Interviewer: The target is an N-acetylmuramoyl-L-alanine amidase from Alphaproteobacteria, or possibly one domain of it.

Target sequence: MQFNTSYASSNYNDRPCDITHIVLHYTDLPTAADSIAILCDVKRQVSAHYLIDYDGSIYNLVPDEKRAWHAGVSTWQGRDNVNDYSIGIEIQNKGTLVTPVEPYAIEQMNALVKLLKYLTMLHNIQPHNIIGHSDVAPGRKIDPGEHFDWHWLKEKGFGKCLI

The starting binder, a minibinder of 85 residues: GRIKKMKKEIKVLRKRLERIKKAKKKGDEKTFNDLMWPVLNFLEVFKEEEIEEVEEVEATPEELKEFEEMEKLYEEALEIKKEGR

Folding the sequences together gives this model.
Amino acid sequence: MQFNTSYASSNYNDRPCDITHIVLHYTDLPTAADSIAILCDVKRQVSAHYLIDYDGSIYNLVPDEKRAWHAGVSTWQGRDNVNDYSIGIEIQNKGTLVTPVEPYAIEQMNALVKLLKYLTMLHNIQPHNIIGHSDVAPGRKIDPGEHFDWHWLKEKGFGKCLI
Amino acid sequence: GRIKKMKKEIKVLRKRLERIKKAKKKGDEKTFNDLMWPVLNFLEVFKEEEIEEVEEVEATPEELKEFEEMEKLYEEALEIKKEGR
Repeated sequence: MQFNTSYASSNYNDRPCDITHIVLHYTDLPTAADSIAILCDVKRQVSAHYLIDYDGSIYNLVPDEKRAWHAGVSTWQGRDNVNDYSIGIEIQNKGTLVTPVEPYAIEQMNALVKLLKYLTMLHNIQPHNIIGHSDVAPGRKIDPGEHFDWHWLKEKGFGKCLI
Repeated sequence: GRIKKMKKEIKVLRKRLERIKKAKKKGDEKTFNDLMWPVLNFLEVFKEEEIEEVEEVEATPEELKEFEEMEKLYEEALEIKKEGR
């Protein structure tokens, strides 16, 4: 599977454990260029492994085996520090910047399914262990938002709604 | 790079196919199905992308060798499924 690797973030450290989860985000920014600039800015201290642009193009910003800084203060099913054991995927979307919310493009959703097929096989990630930032940081984060179609993703064989 | 990434993917697929073969030999249908479906999904994505790259005439000789190995794994996976239920 081919990714755009023209941009690399240095905002990462070593993982203390195996990869078992994927966390979905929206960027809450106008463009992929804005998002990449922030995710690769040393001063911002945030990153993600992947970004999916509006057209479905996939950027790989951090190597999978490295711990990206995407989840912040987080807990999932009694386990803290979700960055330790997860891959972060940012989906380019204006999020809260616009009203009404801008839906995710079908090209983005199709690219996400291709990326999930790749990552779940490569890392032996259970399909139901694909979750939202809002799930691991409830009350603090709302992405990927109510406009993210978890039921559509379930029909493709992935996501928290499988269980 | 790209070649290193493809070699890693091939190693993972080889290991997974060996587990699938063992599950089939033991009659472990749950393990067989749980492992087979993700392998076929991954290889379907690979097959789609390989066709695009070959049509663009961008693949290096080394990349073509790795594509050939991946196609061999795809055919092996299909043969294993065909012999299953």

Where does it sit?

Designer: Its first two helices lie against the target's N-terminus and a helix bearing Lys114, Lys117, Tyr118, Met121 and Leu122. All structures and binding effects here are computed, with none tested by experiment.

Interviewer: The first round changes the binder by R2E+F42M+E53V. Is binding diminished?

Designer: Yes, it is predicted to be, and no reliable bound arrangement emerges. The binder's Arg2 and, faintly, Glu53 touched the target's Gln2, while Phe42 lay against the target's Tyr118 and Met121. Losing that aromatic ring may matter, but three replacements came together.

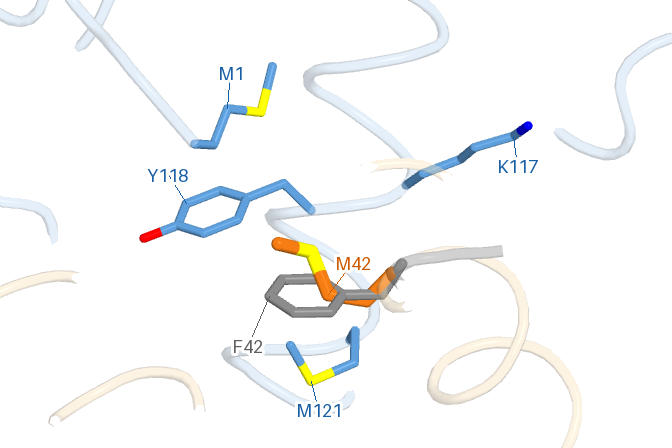
F42M near the target's Met1, Lys117, Tyr118 and Met121, with the old side chain gray, the new one orange and target residues blue. Dashes in these pictures mark polar contacts in a single prediction; some don't hold up in repeat predictions, and the text doesn't count them.

Interviewer: Suppose only R2E were present. Would the binder be poorer?

Designer: No, it is modelled as about as good as before. Glutamate only grazes the target's Gln2, where arginine rested against it. That points to the other replacements, or the combination, for the previous loss. The starting design remains the current lead.

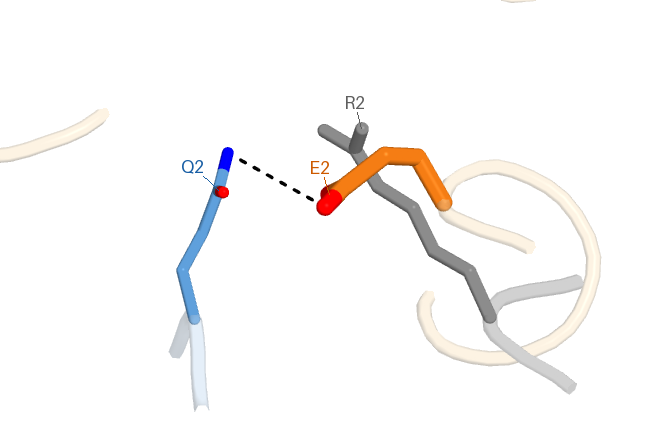
R2E beside the target's Gln2.

Interviewer: Does E9T+N41Q+V45E bind more tightly than the current lead?

Designer: No, predicted binding is weaker, with no dependable placement. The binder's Glu9 hydrogen-bonded to the target's Tyr118, Asn41 touched its Lys117, and Val45 nestled among its Met1, Lys114 and Lys117. Threonine may be too short, or glutamate too polar for the valine's niche; the effects can't be separated.

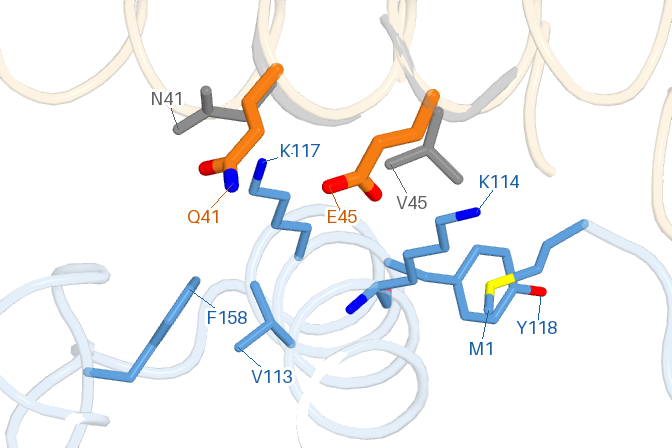
V45E and N41Q overlaid on the earlier pose, near the target's Met1, Lys114, Lys117 and Tyr118.

Interviewer: Would you expect L13I+E48F+E49V to loosen the hold?

Designer: Yes, it loosens in the model, and the docking becomes uncertain. The binder's Leu13 touched the target's Met121, Glu48 formed a salt bridge with its Lys114, and Glu49 hydrogen-bonded to its Gln2 backbone. Phenylalanine and valine can make neither polar link, a plausible cost.

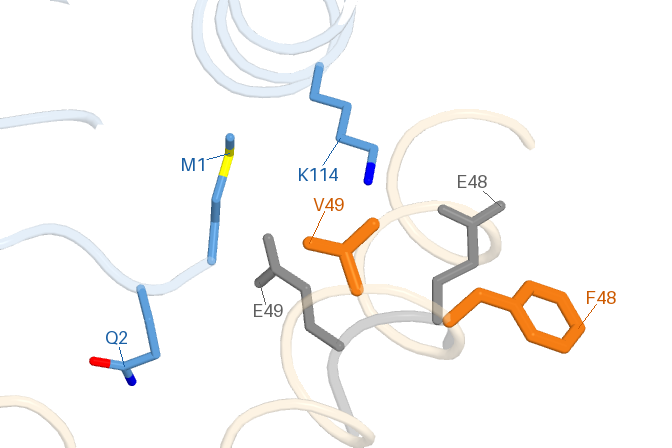
E49V and E48F overlaid on the earlier pose, with the target's Met1, Gln2 and Lys114.

Interviewer: Is the binder improved by E48M alone?

Designer: It appears not; computed binding worsens, again without a trustworthy pose. Methionine, like phenylalanine, lacks the charge to pair with the target's Lys114, which suggests that the salt bridge helps anchor the starting design.

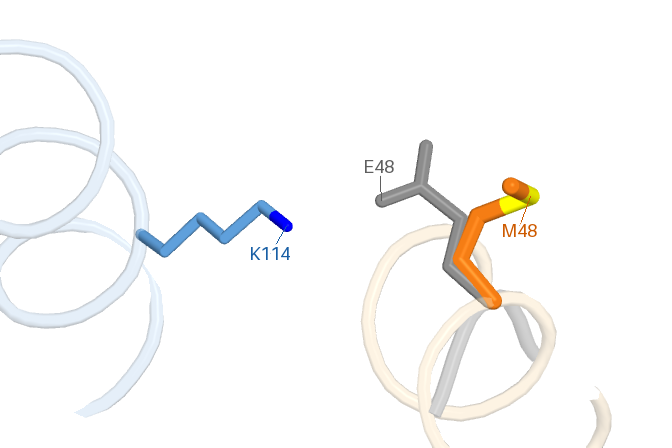
E48M overlaid on the earlier pose, beside the target's Lys114.

Interviewer: Is binding diminished in the K5E variant?

Designer: No, it is predicted to be enhanced, and this becomes the current lead. The binder's Lys5 hydrogen-bonded to the target's Met1 backbone and touched its Phe3. Glu5 instead bonds to the target's Tyr118, whose hydroxyl suits a carboxylate. The binder's Glu9 switches from Tyr118 to the Met1 backbone, and its Lys8 gains contact with the target's Leu122. The benefit may come from this whole rearrangement.

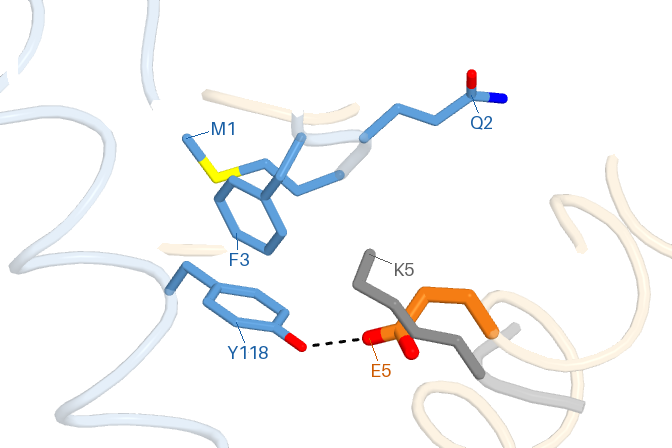
K5E with the target's Met1, Gln2, Phe3 and Tyr118.

Interviewer: Suppose F42I were added. Would that make a poorer binder?

Designer: Yes, a far poorer one by prediction, with no convincing complex. The binder's Phe42 covered the target's Tyr118 and Met121. Isoleucine is hydrophobic too, but smaller and branched near the backbone. Since methionine also featured in a weaker variant, I infer that this spot prefers a broad, flat ring.

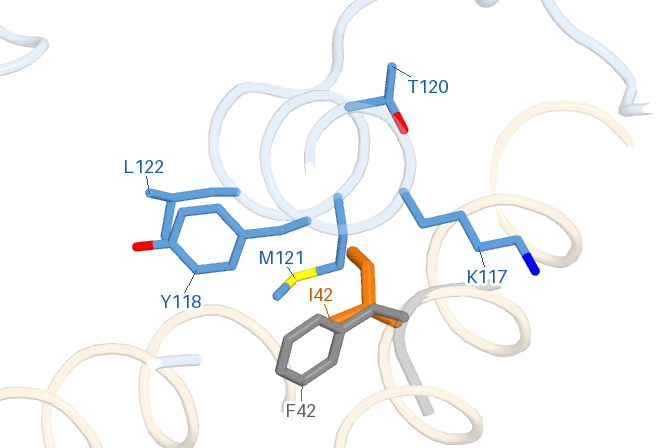
F42I overlaid on the earlier pose, near the target's Lys117, Tyr118, Met121 and Leu122.

Interviewer: Does R16H bind more tightly than the current lead?

Designer: Yes, much more tightly in the model, so it is carried forward. Both side chains hydrogen-bond to the backbone of the target's Met121, but arginine leaned on the target's Asn124, whereas histidine lies against Met121 itself. A compact ring probably bonds and packs at once with less flexibility to give up. The binder's Glu5 also settles closer to the target's Tyr118, although salt bridges from Glu44 and Glu49 to the target's Lys117 and Lys114, respectively, disappear.

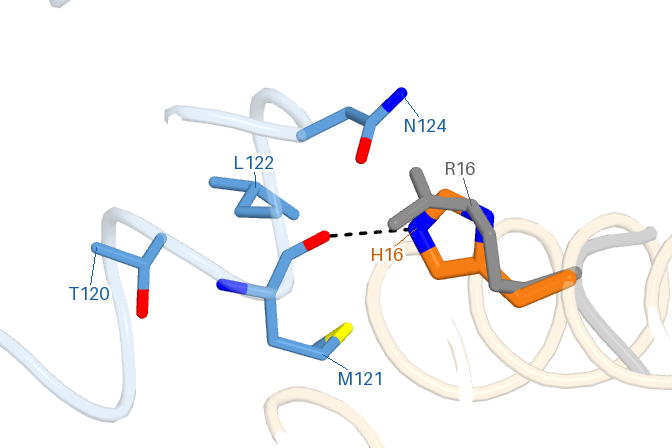
R16H with the target's Thr120, Met121, Leu122 and Asn124.

Interviewer: Would P38L be expected to loosen the hold?

Designer: No, the predicted hold is essentially unchanged, and proline stays. Leucine at this binder position trades the target's Met121 for its Thr120. The binder's Glu44 regains its bridge to the target's Lys117 and His16 touches the target's Asn124, but Glu5 lets go of the target's Tyr118. These shifts may cancel.

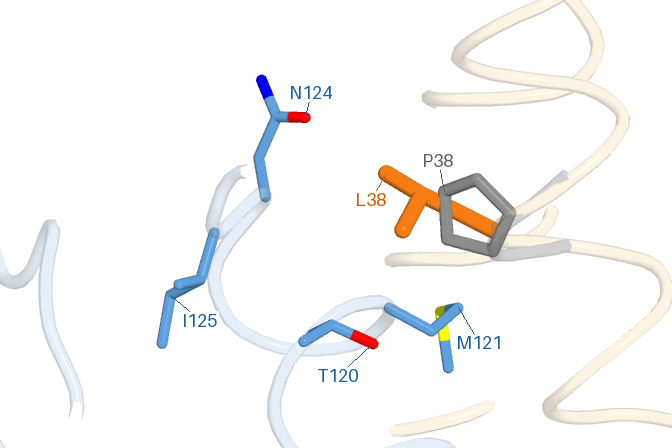
P38L with the target's Thr120, Met121, Asn124 and Ile125.

Interviewer: Is the binder improved by L35N+W37F+N41A?

Designer: It appears so; modelled binding strengthens, giving a new current lead. The binder's Trp37 had no consistent partner, whereas Phe37 fits against the target's Pro127, Gly157 and Phe158, a largely nonpolar loop surface suited to a ring. Ala41 keeps contact with the target's Lys117, and Asn35, like the leucine, only brushes its Asn124. Elsewhere, the binder's Glu44 bridges to Lys117 and Glu9 reaches the target's Met121. Phe37 is a tempting explanation, but no variant isolates it.

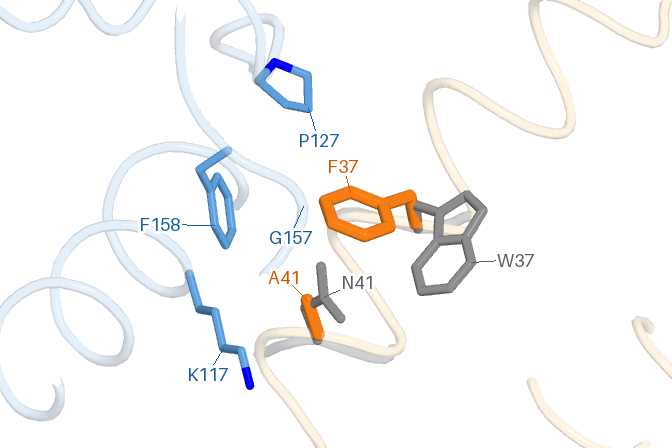
W37F and N41A with the target's Lys117, Pro127, Gly157 and Phe158.

Interviewer: Is binding diminished by D34M?

Designer: Yes, the prediction is a large drop. The binder's Asp34 hardly reached the target's Gln126, while methionine makes fuller contact, so the contacts don't explain the loss. Perhaps a greasy side chain is unwelcome at this polar edge.

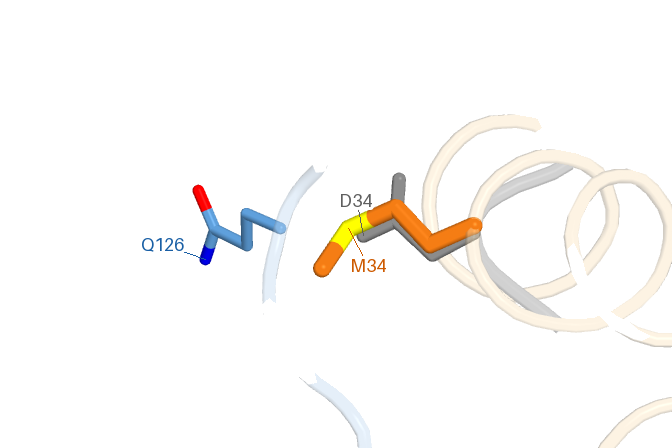
D34M beside the target's Gln126.

Interviewer: Suppose E5A+K8Y+L13Y were present. Would it be a poorer binder?

Designer: Yes, much poorer as computed, with no settled pose. The binder's Glu5 bonded to the target's Tyr118, Lys8 lay along its Leu122, and Leu13 met its Met121. Alanine cannot make that bond, and the tyrosines may crowd the helix, though their shares are unknown.

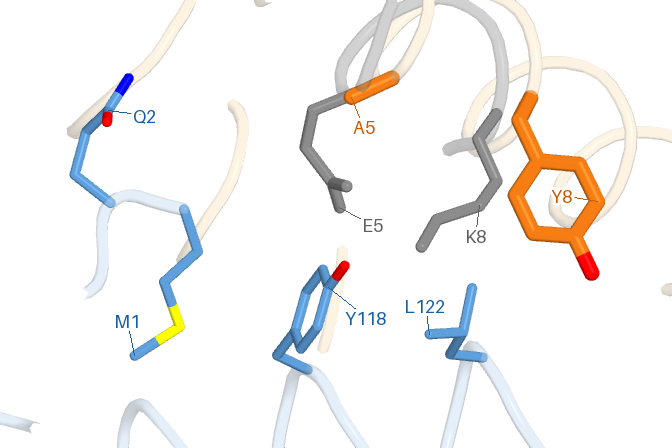
K8Y and E5A with the target's Met1, Gln2, Tyr118 and Leu122.

Interviewer: Does E5K+K8E+V12F bind more tightly than the current lead?

Designer: No, binding is predicted to be far weaker, and the placement is unreliable. This undoes the helpful K5E, reverses the charge beside the target's Leu122, and puts a large ring where the binder's Val12 fitted against the target's Met121 and Leu122. Any of these could contribute.

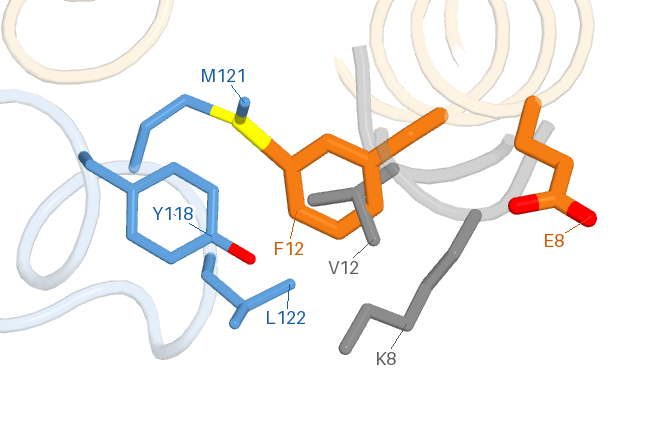
V12F and K8E with the target's Tyr118, Met121 and Leu122.

Interviewer: Would you expect P38L to loosen the hold, now that Phe37 is its neighbor?

Designer: No, the modelled hold is about the same, so proline is kept. Leucine now touches the target's Thr120 and Pro127 as well as Met121. However, the binder's Glu5 loses its bond to the target's Tyr118, and Glu9 its links to the target's Met1 and Met121. Extra packing on the second helix seems offset on the first.

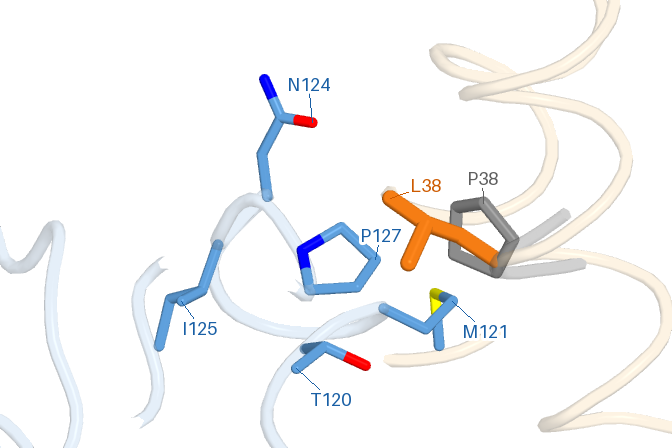
P38L with the target's Thr120, Met121, Asn124, Ile125 and Pro127.

Interviewer: Is the binder improved by R2S?

Designer: It appears not; predicted binding worsens sharply. Serine loses the arginine's contact with the target's Gln2. Glutamate was tolerated in the starting design, so length or helix stability may matter more than positive charge, but one lost contact hardly explains so large a drop.

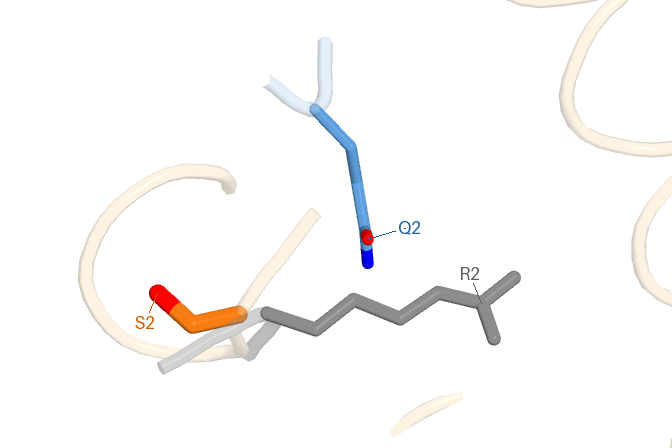
R2S beside the target's Gln2.

Interviewer: Is binding diminished in the K8I variant?

Designer: Yes, according to the prediction. The binder's Lys8 rests against the target's Leu122, which isoleucine scarcely reaches. Lysine's long, flexible hydrocarbon stem probably follows that surface better than a short, branched side chain.

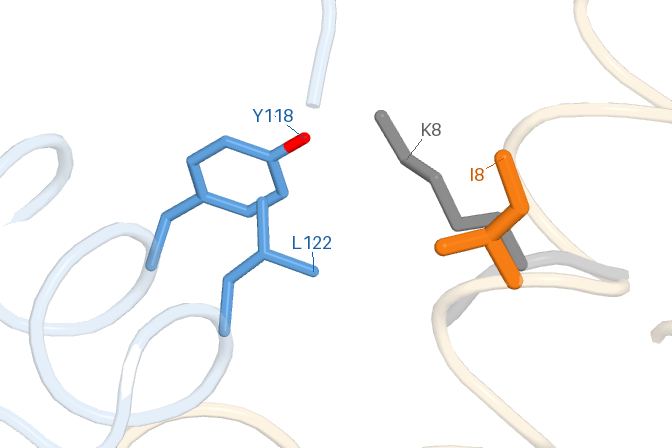
K8I with the target's Tyr118 and Leu122.

Interviewer: Which design comes out best overall?

Designer: The one carrying K5E+R16H+L35N+W37F+N41A. It is predicted to bind far better than the start, and its interface is modelled with confidence.

Its sequence: GRIKEMKKEIKVLRKHLERIKKAKKKGDEKTFNDNMFPVLAFLEVFKEEEIEEVEEVEATPEELKEFEEMEKLYEEALEIKKEGR

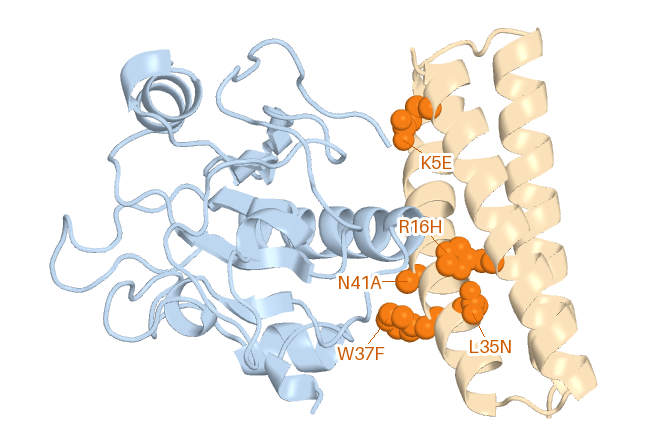
The final complex, with the target pale blue, the binder pale orange and side chains that differ from the start as orange spheres.

Interviewer: What does this target want from a binder?

Designer: The predictions favor close cover of the target's Tyr118, Met121 and Leu122. The binder supplies it with an aromatic ring at 42, moderate aliphatic side chains at 12 and 13, a long lysine at 8, and histidine at 16, which also bonds to the Met121 backbone. Position 38 accepts proline or leucine.

Around that center, they favor binder glutamates at 5 and 9 for the target's Tyr118 and N-terminus, and a long side chain at 2. The target's Lys114 and Lys117 are met by the binder's Val45 and nearby acids: Glu48 mattered in the starting design, while Glu44 makes the final salt bridge. Phe37 and Ala41 are supported only as a set with Asn35.

Avoid isoleucine at binder positions 8 and 42, serine at 2, and methionine at 34 or 48. Be wary of bulky rings at 8, 12 and 13, though those appeared only in combinations. More contact, or more hydrophobicity, does not by itself bring better predicted binding.